# Minibinder design against a Thalassospira HTH crp-type domain-containing protein

The target was an HTH crp-type domain-containing protein from Thalassospira.

Target sequence: MNTTEALRHILPHADDTPLRIPANRVLEPEHENLTSAYIIKQGLIIQGHYNRGGDRQICRVYRPGDLFGLEALNGPFPPTGPTLVSETLSECQVMRVSLARLRQQQSTNLSLTQAVACFLSREIIASHYWKINIGSGTALSRICRFLLWIAHHDQCIVPPREKLGSIVSVTTETASRAIANLRREGSLQPGDPQHRDKMRINRAELMRHAGDFWDDRAA

Starting 68-residue minibinder: GDDDDDDEAYDEFMLRKMKYAEKILKQLKELAKKNGAEDNPEVQKAISKVTKALAIAQKLMALFSKKK

Every structure and outcome described here was computed, and none comes from a binding experiment.

## Contacts along the target's helical face

The first design combined N35V+V43E+A53W+L60Y. In the template, the best design so far, N35 on binder helix 1 grazed target L110. On helix 2, V43 lay against target L110 and Q114, A53 against S121, I124 and I125, and L60 against H128. The design scored far below the template and had no reliable pose. Tryptophan may have overfilled the space at 53, or glutamate may have suited a nonpolar contact poorly.

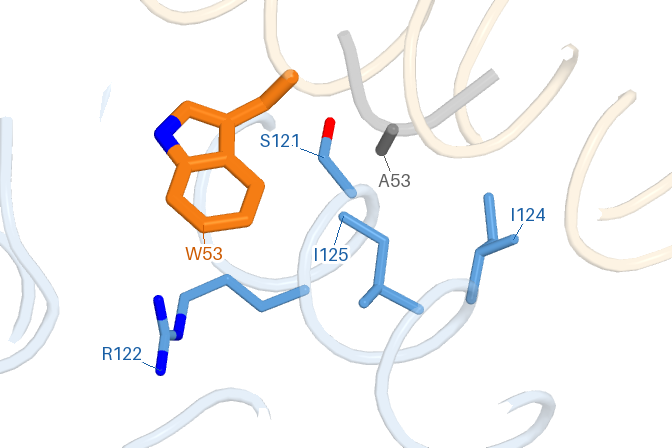
A53W beside target S121, I124 and I125, with the old side chain gray, the new one orange and target residues blue. In every panel, a dashed line is a polar contact in that particular model; the description keeps to bonds found in a majority of the models.

Y20N+V43L+I56Y+L60F revisited positions 43 and 60. It also replaced Y20, which hydrogen-bonded to target E71's backbone and touched F77 and L120, and I56, which touched target I125. This design scored level with the template. N20 hydrogen-bonded to target N74 and the L70 backbone, L43 kept valine's partners, and the new rings reached target H128 and, for F60, I132. Lost hydrogen bonds from binder R16 and K17 may have offset these gains.

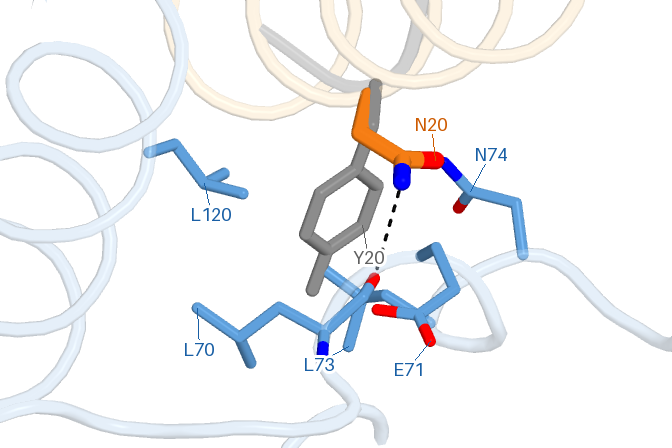
Y20N near target L70, N74 and L120, with the old binder laid onto the new pose.

Next came D6G+L28M+L31Q+V43T. D6 only brushed target Q57, whereas L28 rested on target T113 and Q114, L31 on N109, L110 and T113, and V43 on L110 and Q114. The result scored far below the template. M28 added target A117, Q31 hydrogen-bonded to T113 and the Q106 backbone, and T43 bonded to Q114 but left L110. The new bonds probably did not repay the loss of nonpolar cover around target L110, though glycine could also have loosened helix 1.

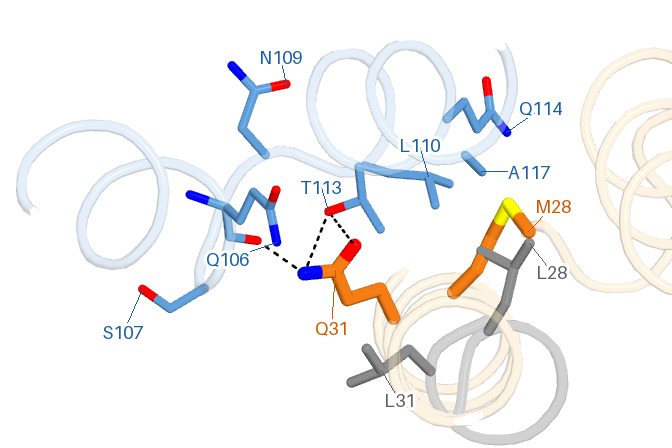
L31Q and L28M with target Q106, L110, T113, Q114 and A117.

Y10M+L28D removed a tyrosine that lay on target K131 and hydrogen-bonded to the S127 backbone, along with the leucine on T113 and Q114. It scored far below the template, and no dependable complex was predicted. Burying a short, charged aspartate in place of leucine was a plausible cause, but neither mutation was tested alone.

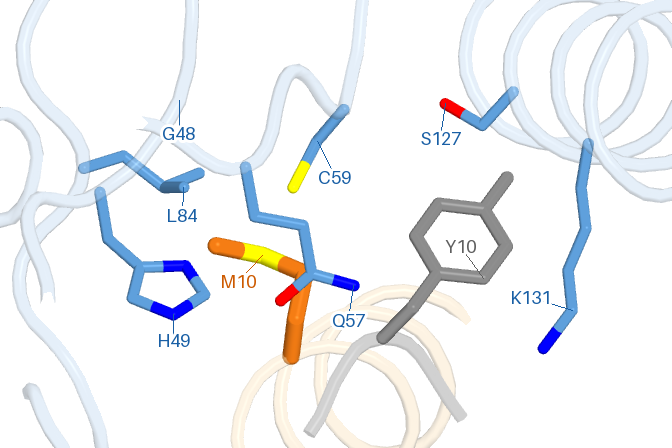
Y10M among target C59, S127 and K131, with the variant laid onto the template's pose.

In Y10L+R16Y+L31S+A53L, the replaced residues had touched target S127 and K131 (Y10), hydrogen-bonded to T80 (R16), covered L110 (L31) and fitted against S121, I124 and I125 (A53). The design scored far below the template, with its placement left uncertain. Serine may have been too small and polar at 31, and leucine too large at 53.

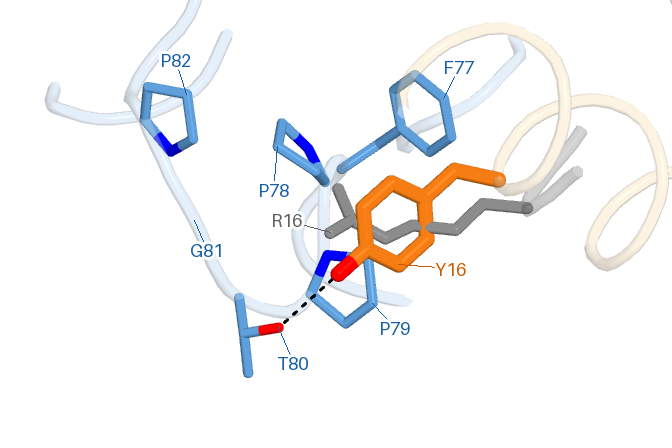
R16Y next to target F77, P79, T80 and P82.

D11K+F13Y+L28D+L31D changed D11, at the edge of target K131, F13, which lay on L84 in a target strand, and both leucines flanking target T113. This too scored far below the template and gave no trustworthy pose. Two neighboring carboxylates in a largely nonpolar contact were the likeliest explanation, since both would have to shed water.

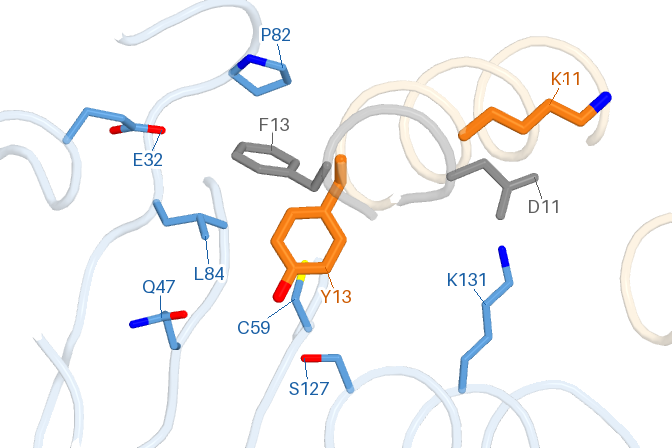
F13Y and D11K near target Q47, L84 and K131, with the variant laid onto the template's pose.

## The interface edges and small side chains

A9V+I56L paired an alanine that skimmed target H49 and Q57 with the isoleucine on target I125. The two designs, variant and template, scored about the same. V9 settled against target H49 and P82, while L56 had no consistent partner. A small gain on one helix may have balanced a small loss on the other.

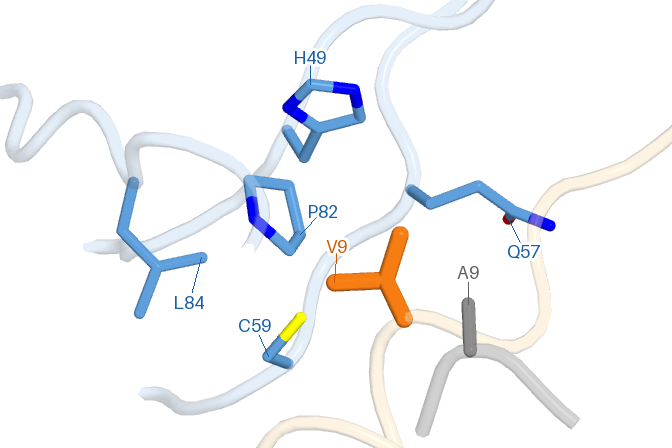
A9V with target H49, Q57 and P82.

L31T+A53D put polar groups in place of the leucine on target N109, L110 and T113 and the alanine on S121, I124 and I125. It scored far below the template. T31 reached only target L110, and D53 hydrogen-bonded to S121 and touched I125 but lost I124. Reduced packing at 31 and a charge beside two isoleucines could each have been costly.

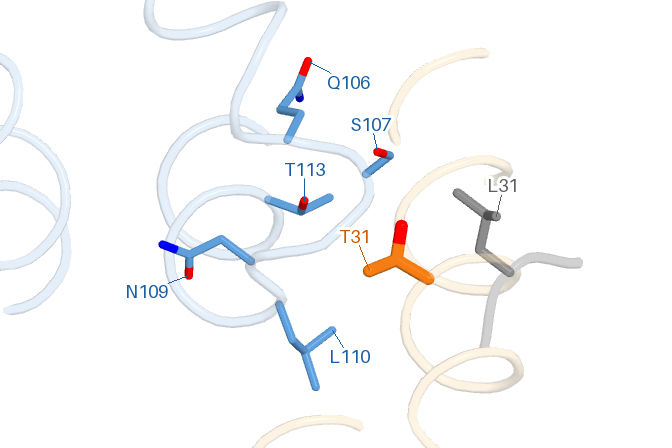
L31T facing target N109, L110 and T113.

V43I+A57Y enlarged the valine on target L110 and Q114 and an alanine just within reach of I124 and H128. The design scored on a par with the template. I43 kept both partners, and Y57 leaned on target H128. Like leucine earlier, isoleucine suggested that position 43 had room for a somewhat larger aliphatic group.

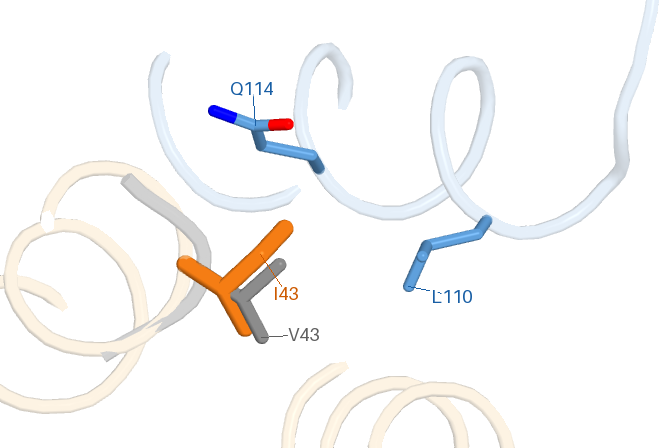
V43I against target L110 and Q114.

With A21L+I56L, the outgoing residues had touched target L120 and I125, respectively. The design scored about even with the template. L21 spanned target L120 and I124, and L56 held I125 this time. Binder I24 lost L120, so the larger side chain may simply have redistributed the packing.

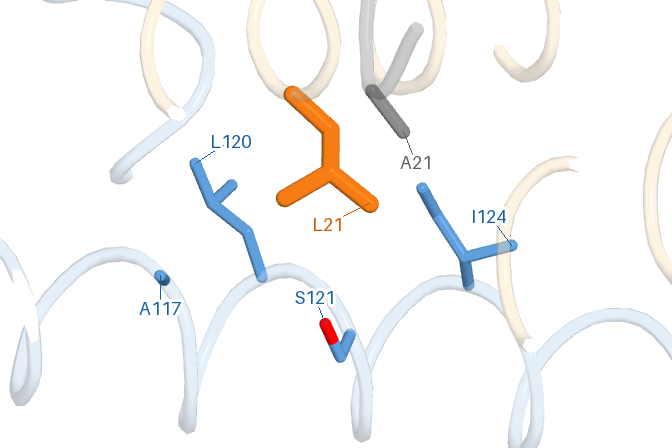
A21L beside target L120 and I124.

## Helix 1 against the target's strands and loops

A9H+Y10L+R16T+Y20T altered four helix 1 residues: A9 near target H49, Y10 on S127 and K131, R16 bonded to T80, and Y20 on E71, F77 and L120. It scored level with the template. H9 touched target P82, L10 met C59 and K131, T16 met F77 and P79, and T20 retained the bond to the E71 backbone. Neither tyrosine appeared essential, and Y10L alone seemed unlikely to explain the earlier drop with Y10L+R16Y+L31S+A53L.

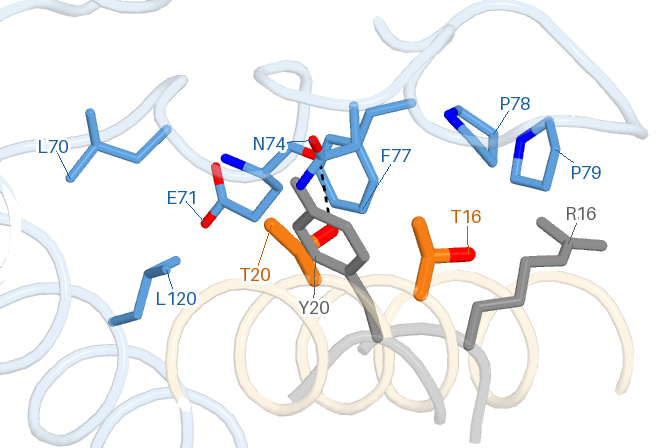
Y20T and R16T with target E71, F77, P79 and L120.

F13Y+F64M exchanged the phenylalanines resting on target L84 and K131. Neither above nor below, this design scored much like the template. Y13 kept target L84, added C59 and hydrogen-bonded to Q47, while M64 still lay on K131. The hydroxyl appeared to be tolerated, which pointed away from F13Y as the cause of the drop with D11K+F13Y+L28D+L31D.

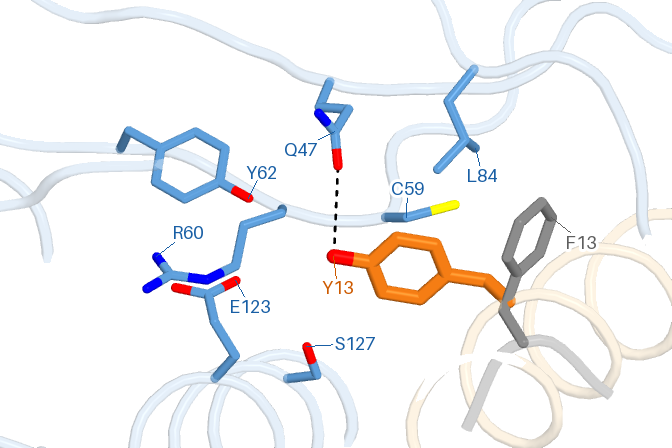
F13Y near target Q47, C59 and L84.

D5E+Y20Q lengthened an aspartate with no regular target partner and replaced the tyrosine on target E71, F77 and L120. This design scored above the template and took its place. E5 hydrogen-bonded to target N51. Q20 kept E71 and L120 and bonded to both the side chain and backbone of N74, while binder K17 traded its salt bridge with E123 for a hydrogen bond to Y62. Glutamine may have had the right reach for this polar loop, since the shorter asparagine and threonine had come in level designs, but E5 could share the credit.

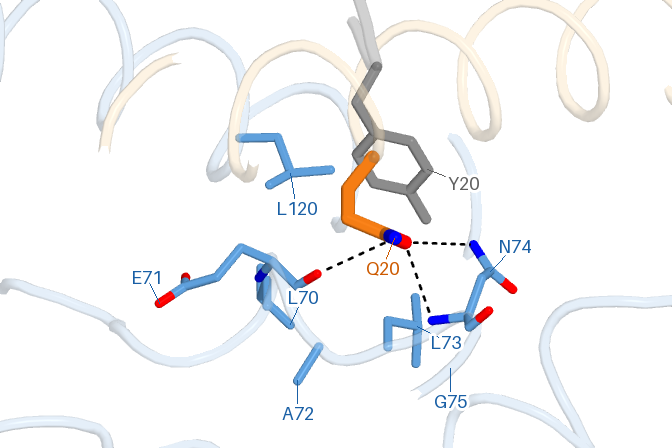
Y20Q with target E71, N74 and L120.

## Helix 2 around target S121 and H128

D6N+K49A+V50L+L60S was built on the D5E+Y20Q template. There D6 hydrogen-bonded to target Q57, K49 bonded to the M1 backbone, V50 touched A117 and made a backbone bond to S121, and L60 lay on H128. The design scored above the template, so all four mutations were carried forward. N6 bonded to target S169, and A49 only grazed S121. L50 packed against both A117 and S121, and S60 added a hydrogen bond to H128. Fuller packing at 50 and a neutral partner for the histidine were plausible contributors, though no mutation was isolated.

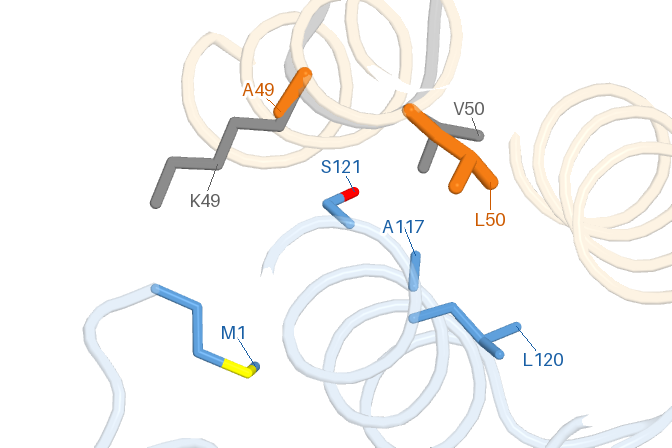
V50L and K49A near target M1, A117 and S121.

Q20F+L50F+A53G+S60D replaced the new template's hydrogen-bonding partners for target N74 and H128, the leucine on A117 and S121, and the alanine on S121 and I124. It scored far below the template. F20 touched more target residues, including L70 and L73, but lost the bond to N74. F50 still packed but lost the backbone bond to S121, D60 no longer bonded to H128, and G53 made no lasting contact. The missing hydrogen bonds and a helix-weakening glycine probably outweighed the added bulk.

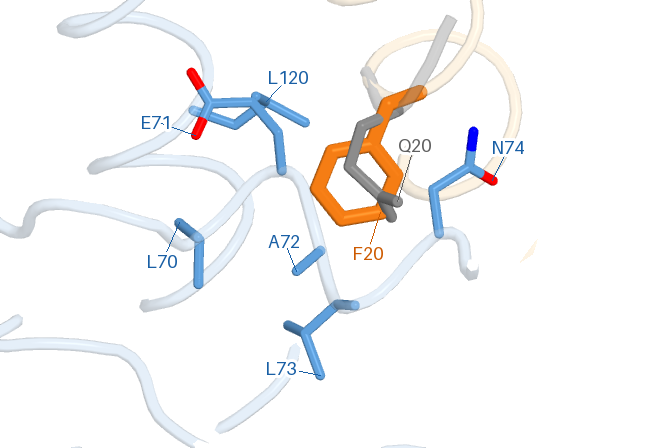
Q20F among target L70, E71, L73, N74 and L120.

## The binder's N-terminus and the flanks of helix 1

D2K+Q27R placed positive charges at D2, which had no steady target partner, and Q27, which hydrogen-bonded to target Q106. The design scored about the same as the template. K2 formed a salt bridge with target D55, and R27 lay against S107 and T113 in place of the Q106 bond. An ion pair at the end of the chain was probably too exposed to add much.

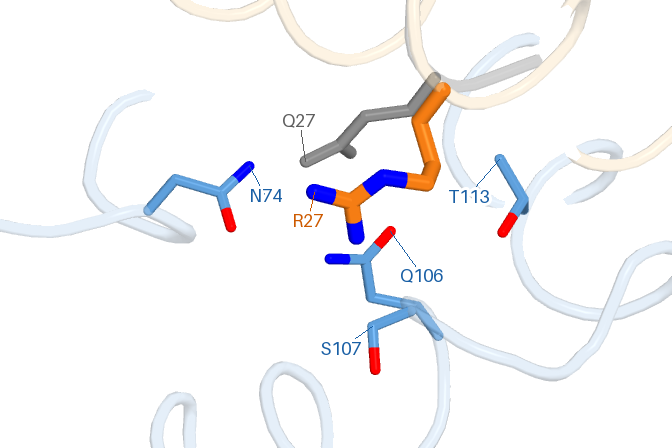
Q27R with target Q106, S107 and T113.

D2K+F13I again changed the unpaired D2, together with F13, which now covered target Q47, C59, R60, L84 and S127. It scored even with the template. K2 again paired with target D55, while I13 touched only C59, P82 and L84. The smaller footprint made no clear difference, perhaps because C59 and L84 stayed covered.

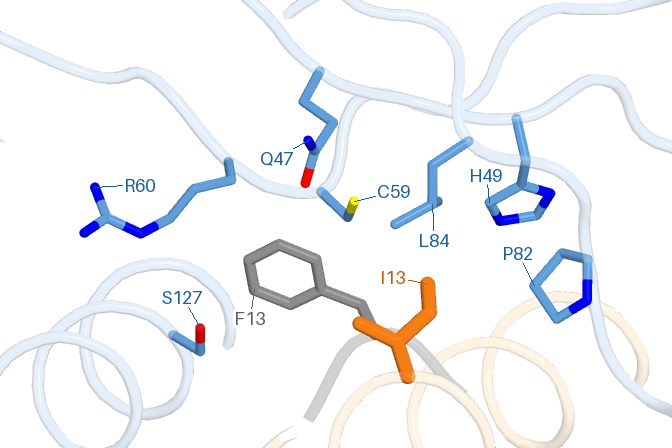
F13I near target C59, P82 and L84.

## What the predictions favor for this target

The best design overall carried D5E+D6N+Y20Q+K49A+V50L+L60S. It scored above the starting minibinder, and its interface was predicted with confidence.

Its sequence was: GDDDENDEAYDEFMLRKMKQAEKILKQLKELAKKNGAEDNPEVQKAISALTKALAIAQKSMALFSKKK

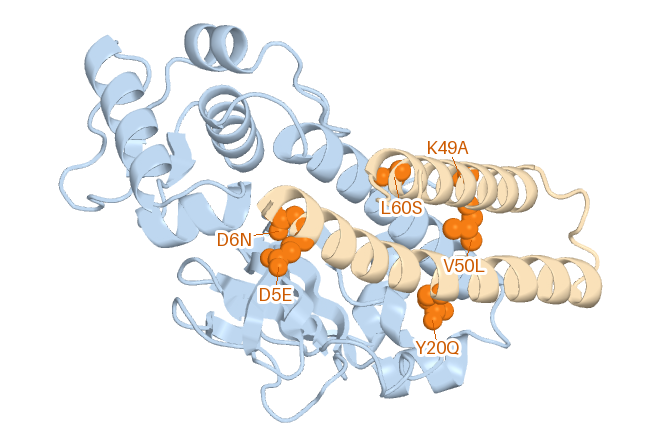
The whole final complex, with the target pale blue, the binder pale orange and side chains that differ from the start shown as orange spheres.

The predictions favored a nonpolar strip along the target's helical face from L110 to I125, supplied by binder M14, I24, L28, L31, V43, L50, A53 and I56. Leucine was preferred at 28 and 31 and alanine at 53: every design that changed any of them scored far below its template, although always with other mutations present. Position 43 accepted valine, leucine or isoleucine, whereas glutamate and threonine appeared only in designs that scored far lower.

Beside that strip, the predictions favored neutral hydrogen-bonding side chains, with glutamine at binder position 20 for target N74 and serine at 60 for target H128. Position 13 needed only a large, mostly nonpolar group over target C59 and L84, and positions 2, 9, 21, 27, 56, 57 and 64 took substitutions with little change.

The changes to avoid, on these predictions, were charged or polar residues in place of the strip's aliphatic ones, and either extra bulk or glycine at 53. Added contacts at the edges, including a new salt bridge, did not in themselves improve predicted binding.